Designing a nanobody against the RRM domain of yeast Nup53

The target is the Nup35-type RRM domain of nucleoporin NUP53 from Saccharomyces cerevisiae.

Target sequence: NWDDHAIIIFGYPETIANSIILHFANFGEILEDFRVIKDFKKLNSKNMSKSPSLTAQKYPIYTGDGWVKLTYKSELSKSRALQENGIIMNGTLIGCVSYSPAALKQ

Starting nanobody, numbered sequentially along the chain: EVQLVESGGGLVQPGRSLTLSCAASGFTLSTYLVGWYRQAPGKQRELVALILDNATKYADSVKGRFTISRDNAKNSIYLQMNSLRPEDTALYYCAKLQRIIISGDESDVAYWGQGTQVTVSS

Folding the sequences together gives this model.
């Protein structure tokens, strides 16, 4: 039941989104396939044939401006991550709560 | 061409410290997720530490003892290893990652260095 081990992190400027994800990776294995967007294959390759990883289809990335869903493999990791609610990163107060579809509608 | 060259390995006694260096060429290190993995005899390579901007990630077994850092002017990263234990004995690799996946296994890595040996022996 993978969605039971998910959290939403919010309140940060989008410019530090990758750093937020890396920080929260300290608490356990994250199942979504977050690619480093600037890990450049020299980009003239226009063959966008779309070869995204199959992991991305299994655990789709769900994110917007200043928020992201992370799914942990274990409940213990989720519990550790939730303790980070209220930390300061790069001068920004970070919110972190359990994932539910109702929470996203807020 | 991407190259990662590790240095600083050696034989040390338990409880001592060692600093590893990795010089990168062929890319600007500060814009990528990079770090250190290690491989003990008979085991798969495992994640040790990662750095991106000001954020870091450590394996649980090294938290509090190892510190990763970056020097952008030298296009290099470092691993300060304090309070070394015999179980830290391994070949240590510098790595450039292709994703922020947190499995910690080799599939996260796009490029490897050749490795530098650290042996902690009583």
């Amino acid at each position: 039941n993978w969605d039971d081990h998910a959290i939403i992190i919010f309140g940060y400027p989008e410019t530090i989104a990758n750093s937020i994800i890396l920080h929260f990776a300290n608490f356990g294995e994250i199942l979504e396939d977050f690619r480093v967007i600037k890990d450049f294959k020299k980009l003239n390759s226009k063959n966008m044939s779309k070869s995204p990883s199959l992991t991305a289809q299994k655990y789709p990335i769900y994110t917007g401006d200043g928020w992201v869903k992370l799914t942990y493999k274990s409940e213990l990791s989720k519990s550790r991550a939730l303790q980070e609610n209220g930390i300061i990163m790069n001068g920004t107060l970070i919110g972190c709560v359990s994932y539910s579809p109702a929470a996203l509608k807020q | 061409e991407v190259q990662l060259v590790e240095s600083g390995g050696g034989l040390v006694q338990p409880g001592r410290s060692l600093t590893l260096s990795c010089a990168a060429s062929g890319f600007t290190l500060s814009t990528y997720l990079v770090g250190w993995y290690r491989q003990a005899p008979g085991k798969q390579r495992e994640l040790v530490a990662l750095i991106l901007d000001n954020a870091t990630k450590y394996a649980d077994s090294v938290k509090g003892r190892f510190t990763i850092s970056r020097d952008n002017a030298k296009n290099s990263i470092y691993l300060q290893m304090n309070s070394l234990r015999p179980e830290d004995t391994a070949l240590y690799y510098c790595a450039k990652l292709q994703r922020i996946i947190i499995s910690g296994d080799e599939s996260d890595v796009a490029y490897w260095g050749q490795g530098t040996q650290v042996t902690v022996s009583s």

All structures and binding outcomes here are computational estimates, and none has been measured.

Round 1. Changing the nanobody's glutamine 98 to glutamate, in CDR3, is predicted to worsen binding. The change adds a negative charge with little difference in size. Neither version can be placed reliably on the target, so no contact explains the loss, and the starting sequence remains the template, the best design so far.

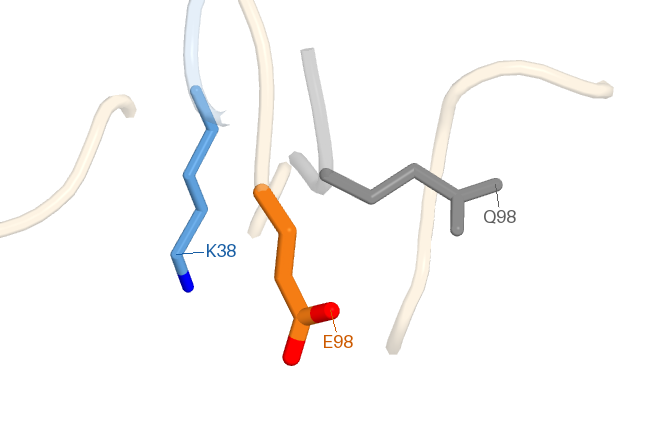
Glutamine 98 to glutamate, overlaid near target Lys38, with the old side chain gray, the new one orange and the target blue. These views use one predicted model apiece and draw its polar contacts as dashes; the discussion ignores those that don't recur across predictions.

Round 2. Grafting isoleucine 102 to threonine onto the template leaves its predicted grip about the same. The smaller, more polar CDR3 side chain rests against target Ile30, but the template offers no dependable pose for comparison. The change is not kept.

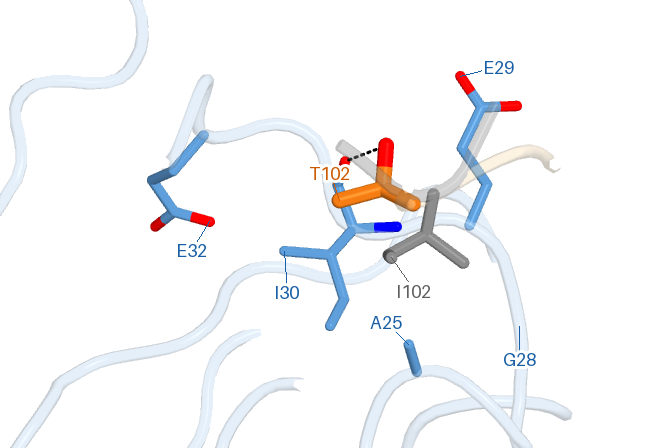
Isoleucine 102 to threonine, with target Ala25, Gly28, Glu29, Ile30 and Glu32.

Round 3. Following a change of isoleucine 100 to tyrosine, computed binding is reduced. A branched aliphatic group in CDR3 gives way to an aromatic ring with a hydroxyl. The docking is uncertain before and after, so the cause is unclear, and isoleucine stays.

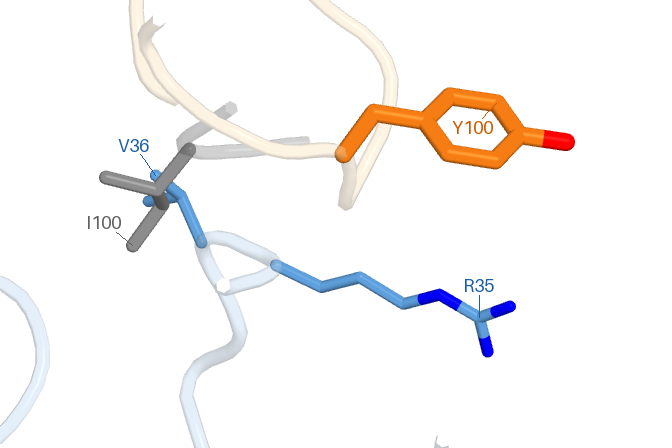
Isoleucine 100 to tyrosine, overlaid near target Arg35 and Val36.

Round 4. The model estimates that leucine 50 to tyrosine diminishes binding. With this bulkier residue in CDR2, the nanobody still finds no definite seat on the target, leaving no contacts to interpret. The template keeps its leucine.

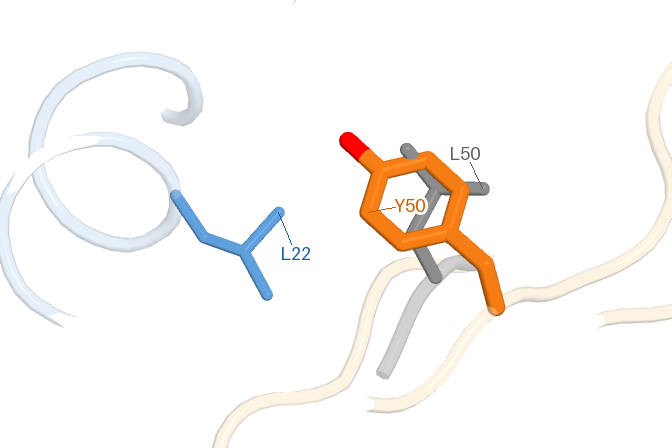
Leucine 50 to tyrosine, with target Leu22.

Round 5. The change here is lysine 57 to valine, and predicted binding worsens. CDR2 trades a long, flexible, positive side chain for a short, branched one. Neither design has a trustworthy pose to show why that matters, and lysine is retained.

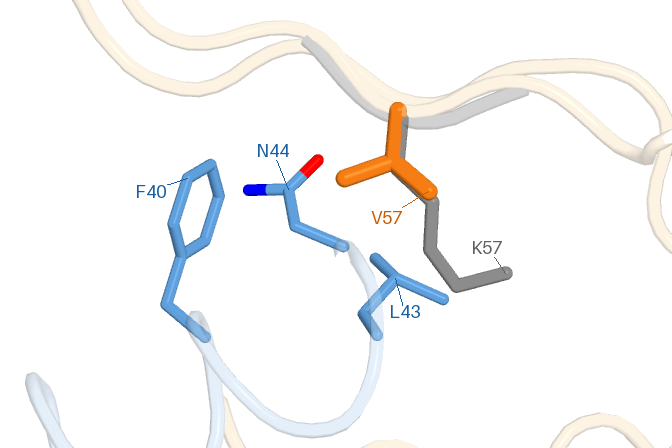
Lysine 57 to valine, overlaid near target Phe40, Leu43 and Asn44.

Round 6. Grafting leucine 52 to isoleucine, glutamine 98 to glutamate and isoleucine 100 to phenylalanine onto the template greatly improves its predicted grip. The nanobody now takes up a well-defined position. Its Phe100 lies against target Asn18, Ile21 and Leu22 on a helix and Phe34, Arg35 and Val36 on a loop, while Ile52 in CDR2 also meets target Asn18 and Leu22. Two main-chain hydrogen bonds fasten CDR3 to that loop, from Phe100 to target Phe34 and from Glu98 to target Val36.

The phenyl ring plausibly fills a largely hydrophobic patch between helix and loop, where tyrosine's hydroxyl may have been unwelcome. Still, no single change can take the credit, and Glu98 was unfavorable alone, so context may matter. All three enter the template.

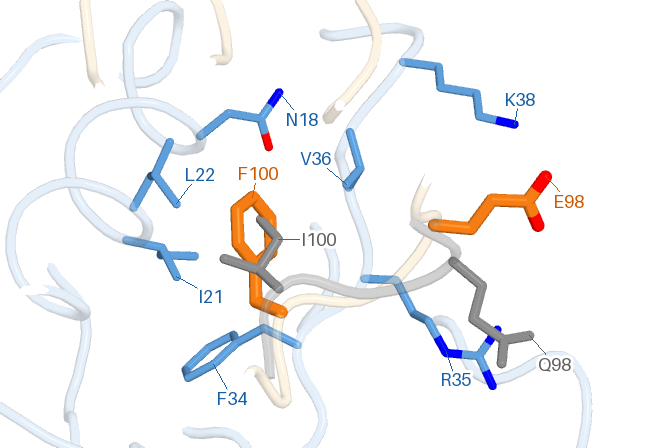
Isoleucine 100 to phenylalanine and glutamine 98 to glutamate, with target Asn18, Ile21, Leu22, Phe34, Arg35, Val36 and Lys38.

Round 7. Following alanine 55 to leucine, modelled binding is sharply reduced. The alanine in CDR2 sits against target Ser19 and Leu22, and with leucine the nanobody loses its defined position. There is probably too little room against the helix for three more carbons, so the template stands.

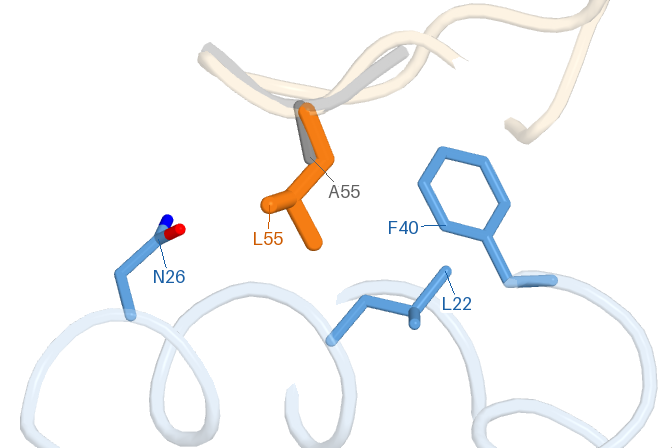
Alanine 55 to leucine, overlaid near target Leu22, Asn26 and Phe40.

Round 8. The model estimates that asparagine 54 to glutamine together with phenylalanine 100 to tryptophan greatly diminishes binding. In the template, Asn54 hydrogen-bonds to target Asn90 and Phe100 bridges the target's helix and loop; the variant cannot be docked reliably. The indole may be too large, or the longer amide may miss its partner. The two effects cannot be separated, and both changes are dropped.

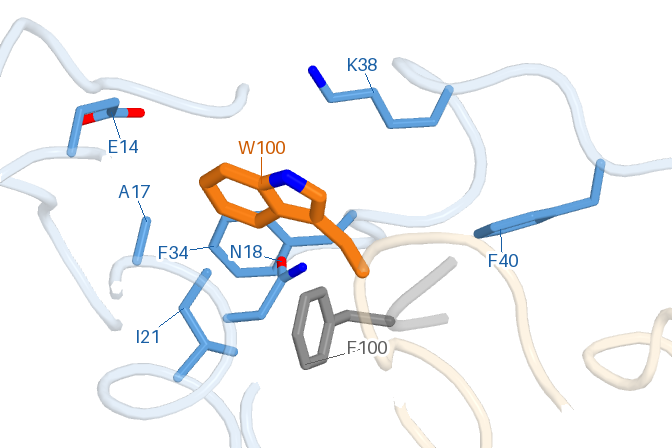
Phenylalanine 100 to tryptophan, overlaid near target residues including Ala17, Asn18, Ile21 and Phe34.

Round 9. Here the change is threonine 56 to glutamine, and predicted binding improves slightly. Both residues hydrogen-bond to target Asn26 through their backbone, so the contacts do not explain the small gain. Gln56 joins the template.

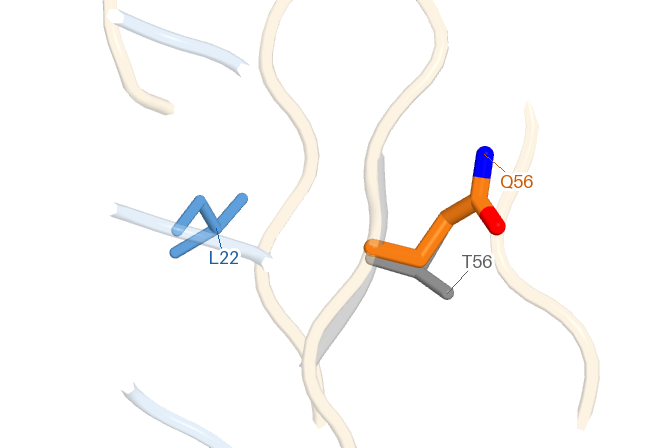
Threonine 56 to glutamine, with target Leu22.

Round 10. Putting alanine 55 to serine and serine 103 to arginine into the template improves its expected grip. Ser55 keeps alanine's contacts with target Ser19 and Leu22, reaches His23 as well, and hydrogen-bonds to the backbone of Ser19. A hydroxyl seems small enough to fit where leucine did not. In CDR3, residue 103 only grazes target Glu29 either way, with no salt bridge from the arginine. Elsewhere, the nanobody's Tyr58 loses a backbone hydrogen bond to target Asn26. The contacts suggest a role for Ser55, but neither change is tested alone, and both are carried forward.

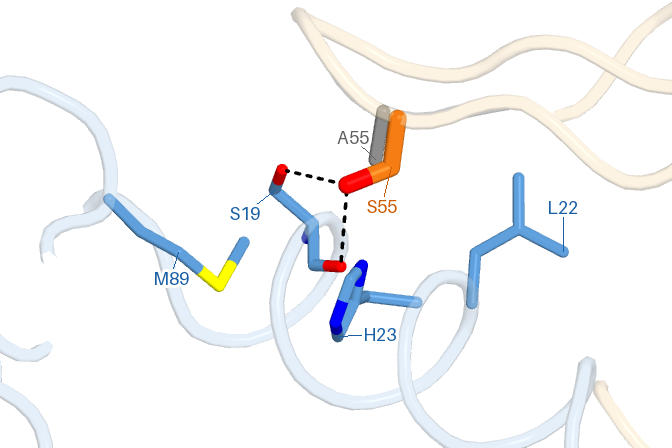
Alanine 55 to serine, with target Ser19, Leu22, His23 and Met89.

Round 11. Following arginine 99 to glutamine, computed binding falls steeply. Arg99 in CDR3 forms a salt bridge with target Asp33 and lies against target Arg35 despite their like charges. With neutral glutamine, no convincing pose remains. The salt bridge and packing apparently outweigh any repulsion, and arginine stays.

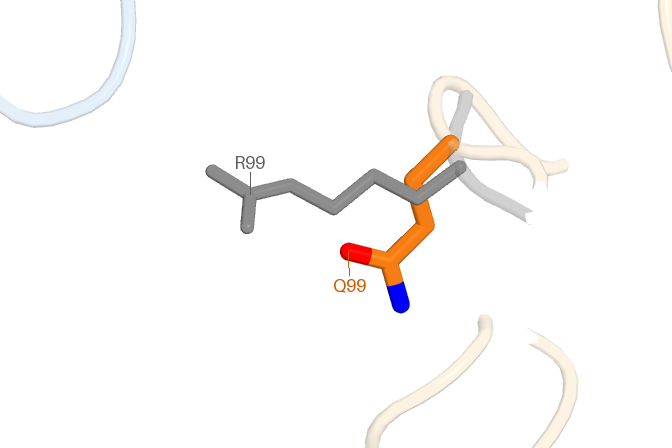
Arginine 99 to glutamine, overlaid, with no target residue close enough to draw.

Round 12. The model estimates that lysine 57 to glutamine, glutamate 98 to tyrosine and arginine 99 to glutamate together weaken binding severely. The template's Lys57 runs along target Leu22, Ala25 and Asn26 and hydrogen-bonds to the backbone of Ala25, while its Glu98 and Arg99 hold the target loop. The variant has no settled placement. Reversing the charge opposite target Asp33 is a likely contributor, given round 11, though the other changes may also hurt. None is kept.

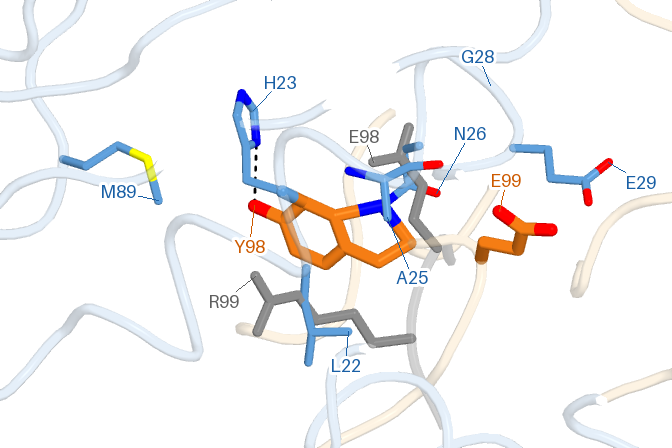
Glutamate 98 to tyrosine and arginine 99 to glutamate, overlaid near target residues including Leu22, His23, Asn26 and Glu29.

Round 13. This round combines leucine 33 to proline, lysine 57 to asparagine and arginine 99 to leucine, and predicted binding is far worse. The docking again becomes uncertain. Leu33 in CDR1 had touched target Leu22 and Val36, and proline could both shrink that hydrophobic contact and distort the backbone. Asparagine may be too short to reach target Ala25, and leucine cannot form a salt bridge with target Asp33. The blame cannot be apportioned, and the template is unchanged.

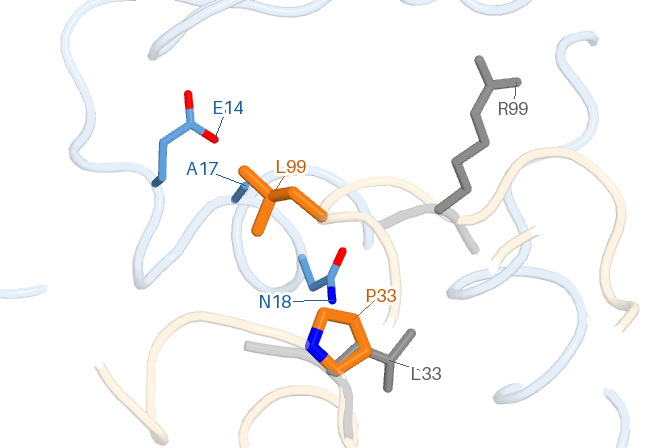
Arginine 99 to leucine and leucine 33 to proline, overlaid near target Glu14, Ala17 and Asn18.

Round 14. Grafting asparagine 54 to tyrosine onto the template leaves its modelled grip essentially unchanged. Like asparagine, tyrosine touches and hydrogen-bonds to target Asn90, and it adds contact with target Ile16. The backbones of nanobody residues 54 and 55 gain hydrogen bonds to target Ser19, and Glu98 gains a salt bridge with target Arg35, while Ile101 loses contact with target Glu32. The extra contacts bring no clear net benefit, so Asn54 stays.

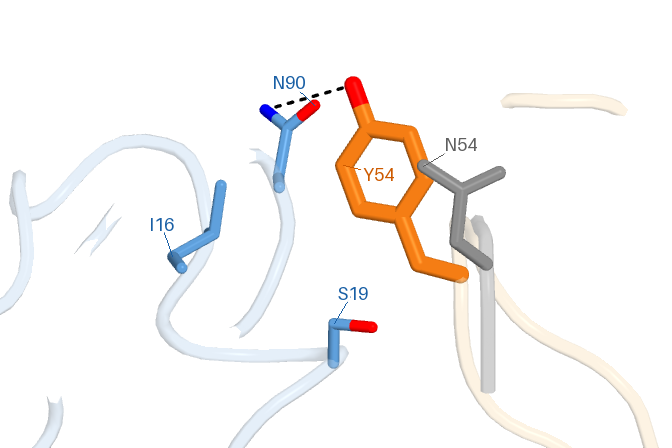
Asparagine 54 to tyrosine, with target Ile16, Ser19 and Asn90.

Round 15. Following leucine 33 to phenylalanine, glutamate 98 to glutamine and phenylalanine 100 to valine, predicted binding is greatly reduced. The nanobody shifts, although both main-chain bonds to the target loop survive. Val100 still meets target Asn18, Ile21 and Phe34 but no longer reaches Leu22, Arg35 or Val36. Phe33 keeps target Val36 but exchanges Leu22 for Asn18. Ile52 parts from target Asn18, and Asn54 loses its hydrogen bond to target Asn90.

New contacts fail to compensate. Gln98 hydrogen-bonds to target Arg35 and touches target Pro52, the nanobody's Glu1 and Val2 engage target Lys46 and Asn47, and its Tyr32 moves from target Lys38 to Phe40. Poorer burial of target Leu22 is a reasonable explanation, though no change is isolated. All three are discarded.

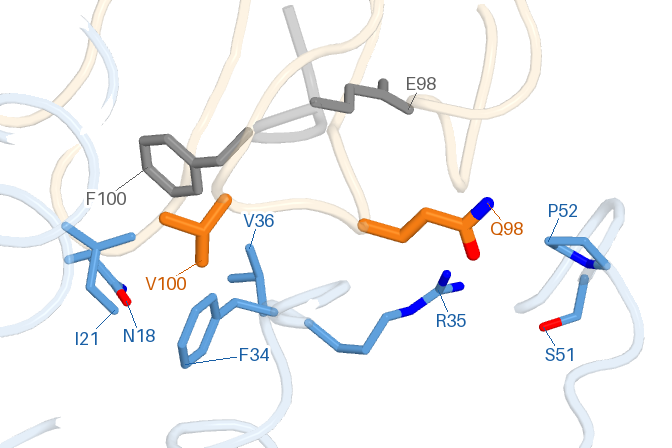
Phenylalanine 100 to valine and glutamate 98 to glutamine, with target Asn18, Ile21, Phe34, Arg35, Val36, Ser51 and Pro52.

The best design overall is the template from round 10, which carries Ile52, Ser55, Gln56, Glu98, Phe100 and Arg103. It has a confidently modelled interface and is predicted to bind far better than the starting nanobody.

Final sequence: EVQLVESGGGLVQPGRSLTLSCAASGFTLSTYLVGWYRQAPGKQRELVALIIDNSQKYADSVKGRFTISRDNAKNSIYLQMNSLRPEDTALYYCAKLERFIIRGDESDVAYWGQGTQVTVSS

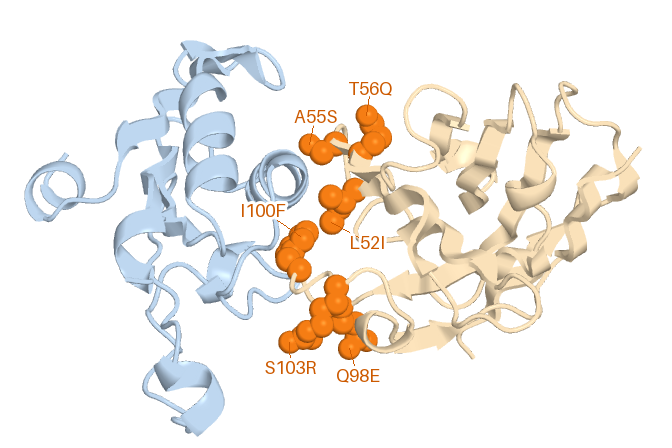
The final complex, with the target pale blue, the nanobody pale orange and the side chains that differ from the start as orange spheres.

For this target, the predictions favor a binder that covers the helix around Leu22 while pairing backbone to backbone with the loop at Phe34 and Val36. On the nanobody, that means phenylalanine at 100, supported by aliphatic side chains at 33 and 52, and arginine at 99 opposite target Asp33. Along the helix, they favor a small residue at 55, with serine offering a hydrogen bond, and the long lysine at 57. Positions 56 and 98 bond through their backbones, so their side-chain needs are less clear, while 54 accepts asparagine or tyrosine as a partner for target Asn90.

The predictions argue most directly against adding bulk at 55 or removing the arginine at 99, since each is very costly as a single change. Designs with tyrosine, tryptophan or valine at 100, proline or phenylalanine at 33, or a shorter neutral residue at 57 also fare worse, though that evidence comes from combined changes or uncertain poses.